Designing a minibinder against Blastocystis NADH dehydrogenase (ubiquinone) 1 alpha subcomplex 8

The target is NADH dehydrogenase (ubiquinone) 1 alpha subcomplex 8 from Blastocystis, with the sequence MSEEKVDLRSIPTAADLFAFAPIIEEQCSKQNIAFMECKTKCEHPKECLSQAHAVQDCVMDTFTLVKEKCPVEFSAFTKCLDVHNTRLEDCRKTQKKFMACWNKKPEAEEKKE

The minibinder starts as MTEQELKEDIKVYKRALKIESIMLEVLFITKGPKDPFFVELLKHYKRDKKRLKELKRMLKEVQAAQ

Structure prediction before any mutation:
Amino acid sequence: MSEEKVDLRSIPTAADLFAFAPIIEEQCSKQNIAFMECKTKCEHPKECLSQAHAVQDCVMDTFTLVKEKCPVEFSAFTKCLDVHNTRLEDCRKTQKKFMACWNKKPEAEEKKE
Amino acid sequence: MTEQELKEDIKVYKRALKIESIMLEVLFITKGPKDPFFVELLKHYKRDKKRLKELKRMLKEVQAAQ
């Protein structure tokens, strides 16, 4: 009869995940390793629910971080990936701009007057 | 595509597929295999995996031509 509206709050899309995957690997390596080790040790998936939530939390925190630091460059890259079905060769310019923004050094070394 | 471009793209796809696979396993545990986002992500994972295989084949062809 009626369609249930699912709360789809700000979950990264597949294009988003592709775009910031290297950053997730950088930021969430401990959580990812803990989850994968739990899966190796435990036979039943529900035994690793705590580790699964830790991965989800870290990924969502990283998503927020990326959108705070590089919102324009990230959006341009993910839109390009979405339009071009994740063909990276069609999105090299936006990819390079996004990674350059993410890797930009803070001005913490610059002398204050 | 150049040999260097192919090598770089292969690295990007390998990383992306690793993260996608972890997220699929996490979603399976937290939401189940019928979750609409799990189903959508699995489709993209399969597409990306097919592209990685294609890129590896293209790299071998470029290397063999040299």

All structures and effects described here come from computation, and none has been measured.

The first mutant, A16→E/R47→T, ranks worse than the starting binder. A16 lies against target F18, but the glutamate pairs with target K39 near P45, in a different binding pose, while T47 gives up the arginine's contact with target N85. A charge may be hard to accommodate beside F18, though either swap could be responsible. The starting design remains the parent sequence.

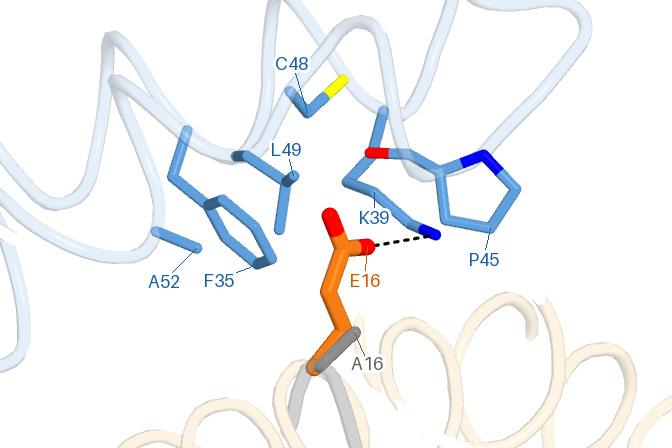
A16→E near target F35, K39 and P45, with the old binder laid onto the new pose; in the close-ups the old side chain is gray, the new one orange and the target's residues blue. Throughout, dashed lines are the polar contacts of just the one model drawn; the text follows the consensus of the predictions, so the two can differ.

E20→Q/V26→L leaves predicted affinity about the same and is not kept. Binder position 20 only grazes the target with either side chain. L26 sits against target F35, A52, V55 and Q56 just as the valine does, so this largely nonpolar patch seems to accept the extra carbon without rewarding it.

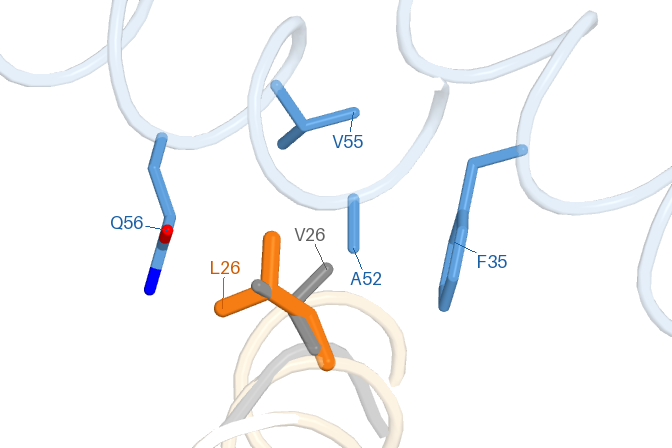
V26→L among target F35, A52, V55 and Q56.

With E5→V/I29→R, the prediction is again essentially level. V5 retains little of the glutamate's contact with target R92. R29 stays against target F35 and P45 but exchanges L49 for K39, its long aliphatic stem perhaps standing in for isoleucine. Binder T30 picks up target H53, and the parent sequence is unchanged.

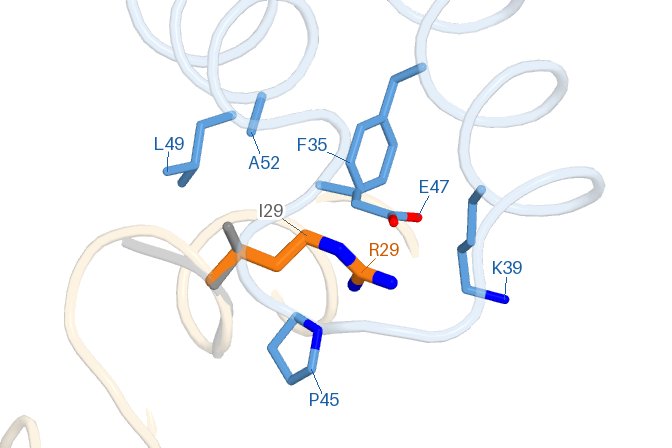
I29→R beside target F35, K39, P45 and L49.

V12→I/E25→M is predicted to bind far more weakly. In the parent sequence, V12 rests on target F18 and L88, and binder E25 forms a salt bridge with target K39. Now I12 lies by target P45, K46 and L49, and M25 by A14, L17 and F18, so the first helix has effectively traded ends. The lost charge pair may have helped set its orientation, although the two swaps cannot be separated.

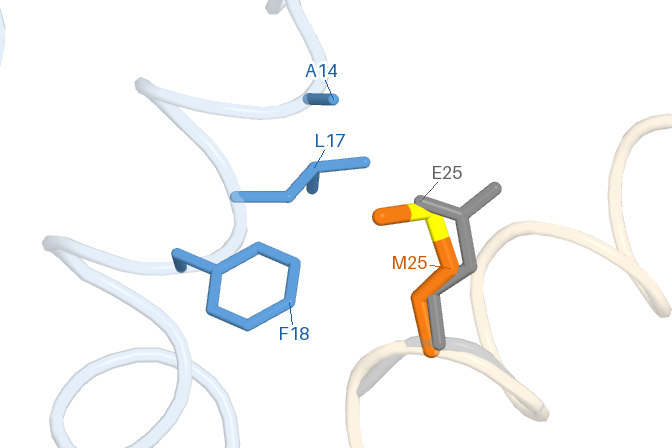
E25→M near target A14, L17 and F18, with the old binder laid onto the new pose.

R15→L/I29→V comes out ahead in the prediction. L15 gives up the arginine's salt bridge with target E25 but still touches that residue, and it adds A21 and P22, a nonpolar stretch of helix that should suit leucine. The smaller V29 keeps target F35, P45 and L49 and gains A52. Either change in packing could account for the gain, and both swaps enter the parent sequence.

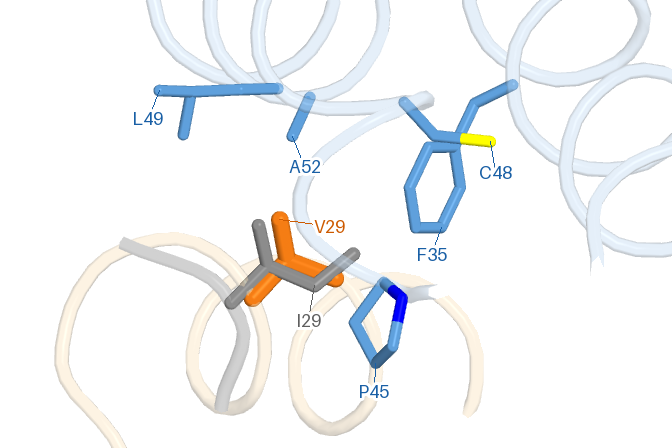
I29→V among target F35, P45, L49 and A52.

For L15→G/E20→K, expected affinity hardly moves. Glycine loses nearly all of the leucine's contacts, just brushing target A21, while K20 settles against target F18 and binder M23 reaches target V59. Gains may be offsetting losses, or the leucine may matter less than its contacts suggest. The parent sequence keeps L15 and E20.

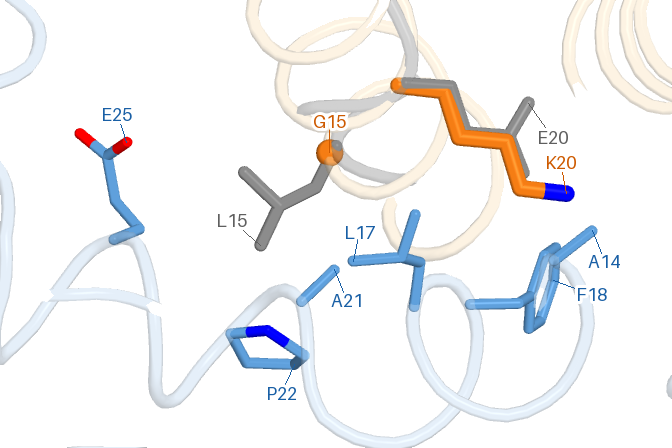
L15→G/E20→K with target F18, A21, P22 and E25.

E20→S/R47→M ranks alongside the parent sequence and is set aside. S20 makes no lasting contact, but the glutamate had only skimmed target F18. M47 lies against target N85 as the arginine does, which suggests that a long side chain can serve here without a positive charge.

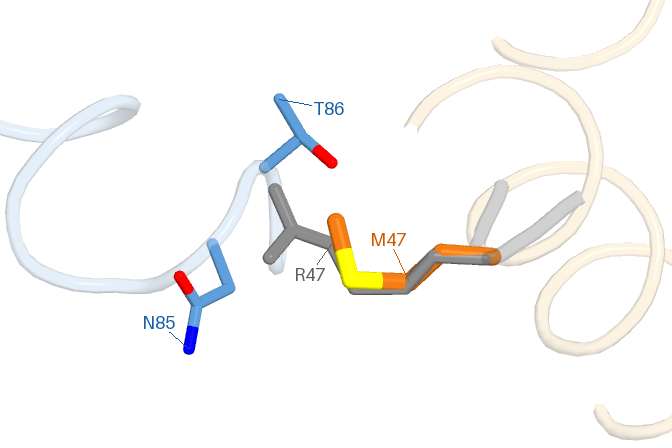
R47→M beside target N85 and T86.

V12→H/D48→N is expected to enhance affinity. H12 preserves the valine's contacts with target F18 and L88, extends to P22, and hydrogen-bonds to the F18 backbone, combining a flat packing surface with a polar atom. On the binder's second helix, N48 keeps the aspartate's contact with F18 and its hydrogen bond to target T86, while removing a charge beside the aromatic ring. Both changes are plausible contributors, and both are carried forward.

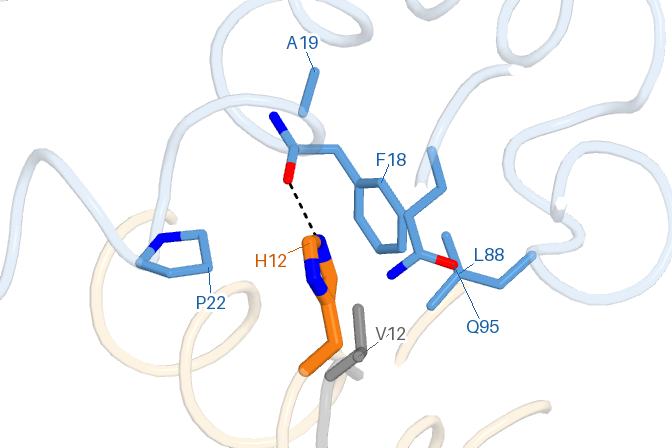
V12→H with target F18, P22 and L88.

The mutant E25→M/R51→H falls far behind in the prediction. In the parent sequence, binder E25 pairs with target K39, and R51 pairs with target E89 despite the like charge of nearby R87. Both salt bridges disappear and the binder docks differently, with M25 against target L17 and F18 and H51 out of regular contact. This repeats the displacement seen earlier with M25, again alongside another swap.

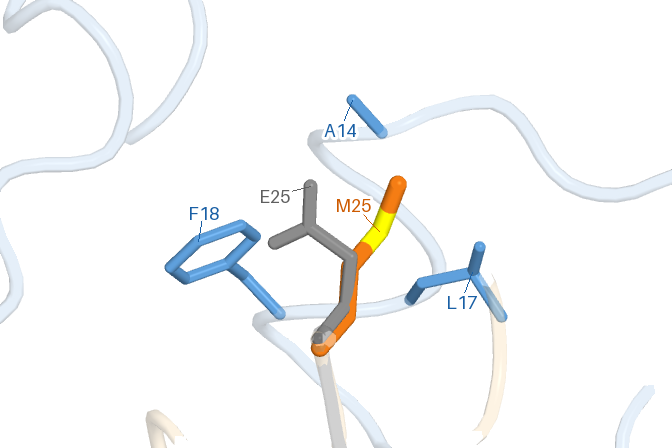
E25→M by target A14, L17 and F18, with the old binder laid onto the new pose.

I19→V/N48→R is expected to be a weaker binder. V19 holds target A21 and I24 but no longer reaches E25. R48 keeps the asparagine's contacts with target F18 and T86, yet binder Y13 and R47 lose their hydrogen bonds to the target backbone at T86 and N85. Although Y13 finds target E89 instead, the bulky arginine may be disturbing the fit along this loop.

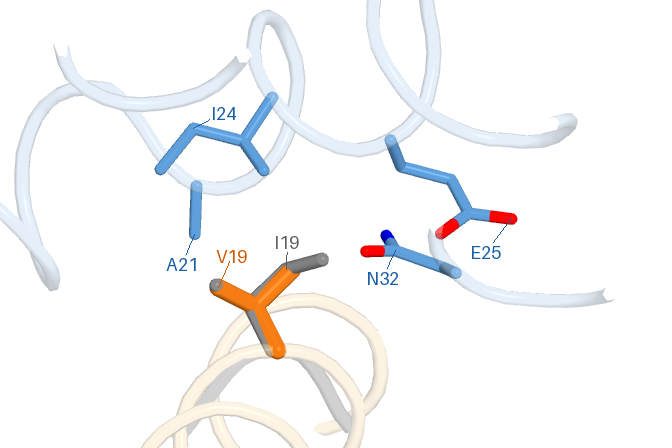
I19→V beside target A21, I24 and E25.

H12→F/H44→W ranks below the parent sequence. F12 covers the same target residues as histidine, F18, P22 and L88, but its ring cannot hydrogen-bond to the F18 backbone. W44 spreads from target A14 to A15 and T86. The lost bond or the tryptophan's bulk could be the cost, and the wider contact evidently does not make up for it.

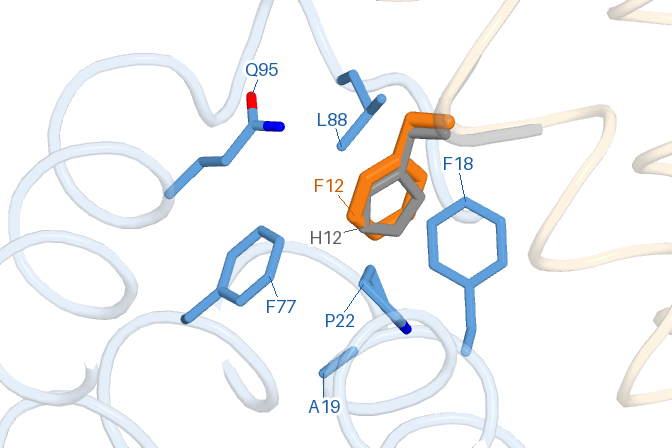
H12→F against target F18, P22 and L88.

H12→W/E25→M is expected to reduce affinity sharply. W12 retains the backbone hydrogen bond and the histidine's packing, and reaches on to target F77, Q95 and M99. This time M25 stays in place, against target F35, M36 and K39, but cannot form the salt bridge. A large loss in every mutant carrying M25 points to the missing acid, though an oversized W12 may contribute.

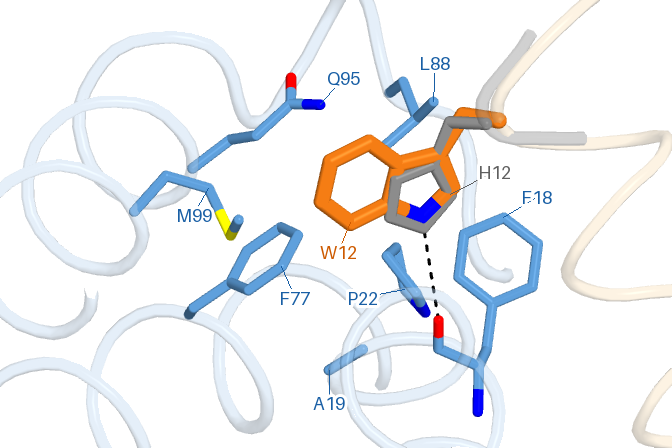
H12→W among target F18, P22, F77, L88, Q95 and M99.

M1→F/R51→Y is also predicted to bind much more weakly. At the binder's N-terminus, F1 touches target E89 as the methionine does. Y51 lies against target R87 and E89, replacing the salt bridge to E89 with a hydrogen bond. As with H51, a large drop accompanies the loss of that charge pair, so the arginine may be worth its proximity to R87. A cost from F1 cannot be excluded.

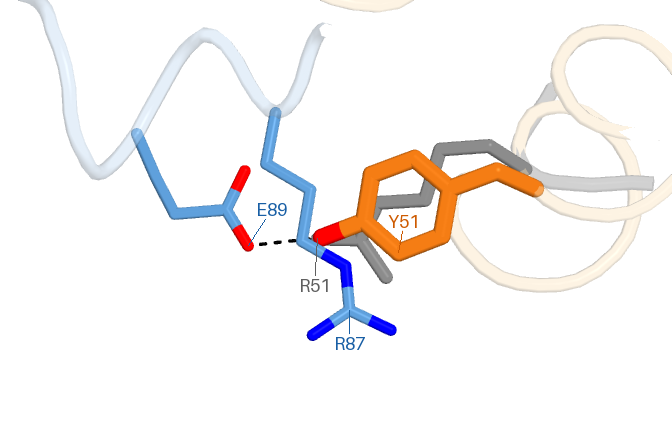
R51→Y beside target R87 and E89.

I19→R/V29→Y comes out behind in the prediction. R19 keeps target A21 and I24, exchanges E25 for L17 and hydrogen-bonds to N32, but brings a charge into mostly nonpolar surroundings. Y29 touches only target P45, abandoning F35, L49 and A52, and neighboring binder T30 loses its hydrogen bond to target Q56. The rigid ring probably fits poorly where the valine sits, though both swaps may play a part.

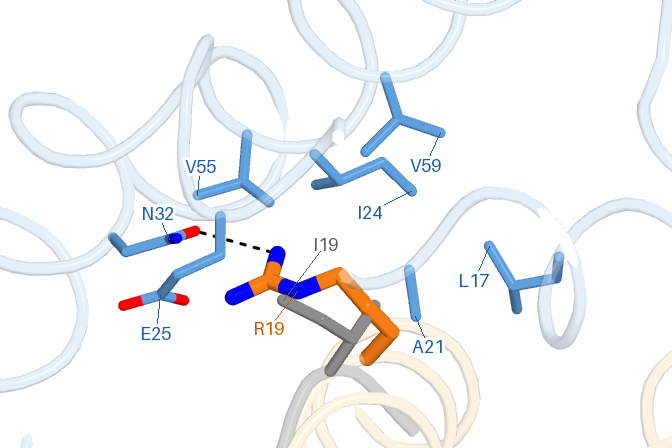
I19→R among target L17, A21, I24 and N32.

The prediction for K18→P/N48→S is weaker binding. Proline removes the salt bridge from binder K18 to target E25 and is likely to strain the first helix. S48 is apparently too short to match asparagine, losing the hydrogen bond to target T86 and most of the contact with F18. New hydrogen bonds from binder H12 and E40 appear, while Y13 and R47 lose bonds to the target backbone.

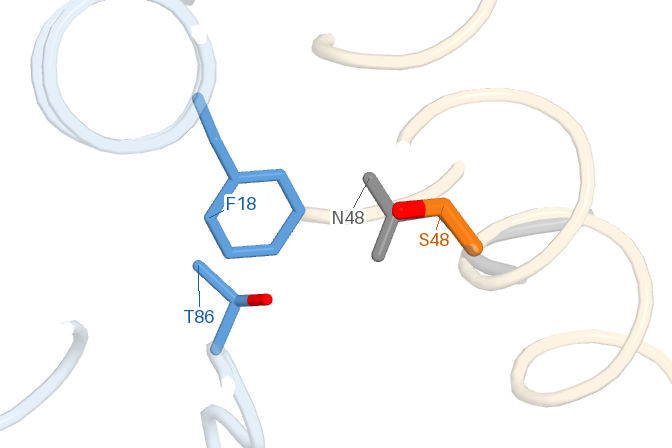
N48→S near target F18 and T86.

M23→F/V29→I makes no appreciable difference to predicted affinity, so neither swap is adopted. F23 adds target Q56 and V59 to the methionine's contact with L17. I29 restores the starting residue, keeping target F35, P45 and L49 but losing A52. Either the two effects cancel or both positions tolerate these hydrophobic exchanges.

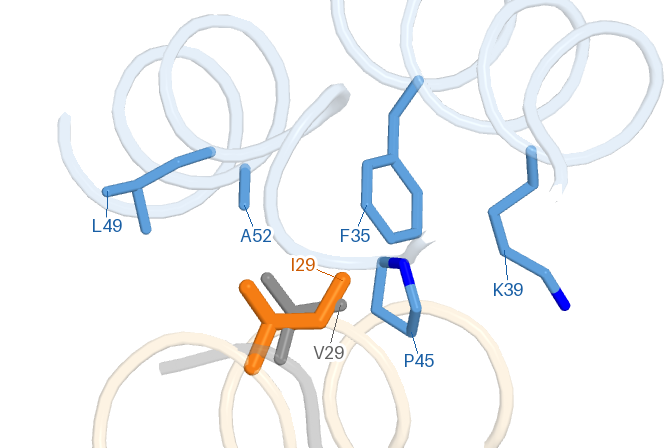
V29→I with target F35, P45, L49 and A52.

I19→V/E25→D ranks about level with the parent sequence and does not replace it. V19 again loses touch with target E25, while binder D25, though shorter than glutamate, keeps both the contact with target F35 and the salt bridge to K39. The contrast with methionine supports the idea that charge is what counts here. The apparent tolerance of V19 also makes N48→R the likelier cause of the earlier loss with I19→V/N48→R.

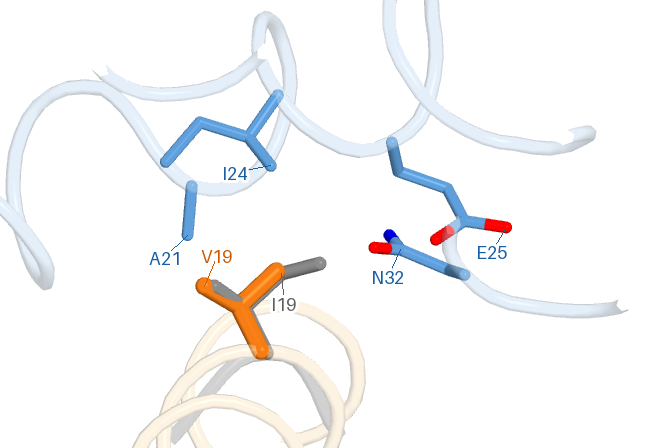
I19→V near target A21, I24 and E25.

Y13→H/L15→M is expected to reduce affinity. Y13 lies against target F18 and L88 and hydrogen-bonds to the backbone of T86 and L88, whereas the shorter histidine keeps only the F18 contact. Binder R47 also loses its bond to the target N85 backbone. M15 retains target P22 and E25 and adds A21, so the loosened hold on the loop is the more probable explanation.

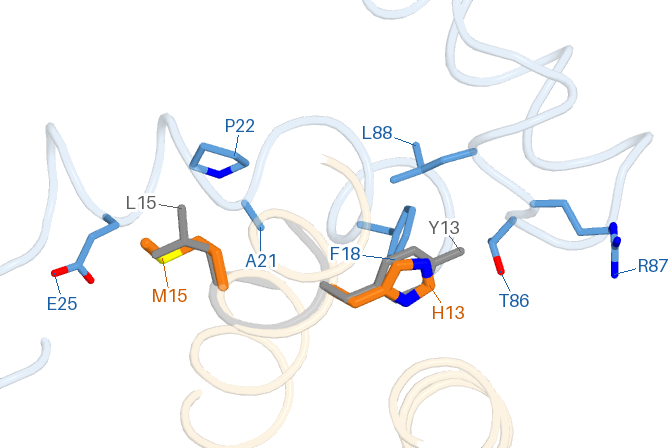
Y13→H/L15→M with target F18, A21, P22, E25, T86 and L88.

The best design is the parent sequence carrying V12→H/R15→L/I29→V/D48→N. It ranks far better than the start, has a confidently predicted interface, and reads MTEQELKEDIKHYKLALKIESIMLEVLFVTKGPKDPFFVELLKHYKRNKKRLKELKRMLKEVQAAQ

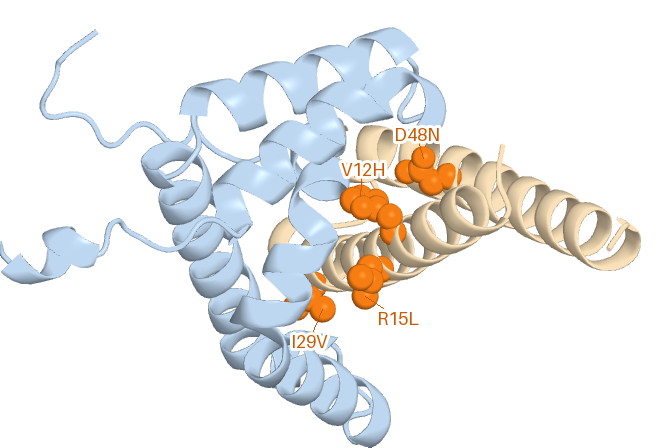
The whole final complex, with the target pale blue, the binder pale orange and the side chains that differ from the start as orange spheres.

The predictions favor a binder that surrounds target F18 and hydrogen-bonds to the nearby backbone and loop. That means histidine at binder position 12, tyrosine at 13, a small alanine at 16 and asparagine at 48. Further along the first helix, they favor moderately sized hydrophobic residues: leucine at 15 by target P22, isoleucine or valine at 19 against A21 and I24, and valine or a close relative at 26 and 29 beside F35.

They also favor an acid at binder position 25 for target K39 and arginine at 51 for target E89, since every mutant lacking either is predicted to be much weaker. K18, facing target E25, looks worth keeping too, while position 20 tolerates varied polar residues. The changes to avoid are those that remove these salt bridges, put proline in the first helix, place a charge at 16, shorten Y13, or add large aromatics at 12, 29 or 44 merely to cover more surface. Because the swaps come in pairs, each of these preferences remains an inference.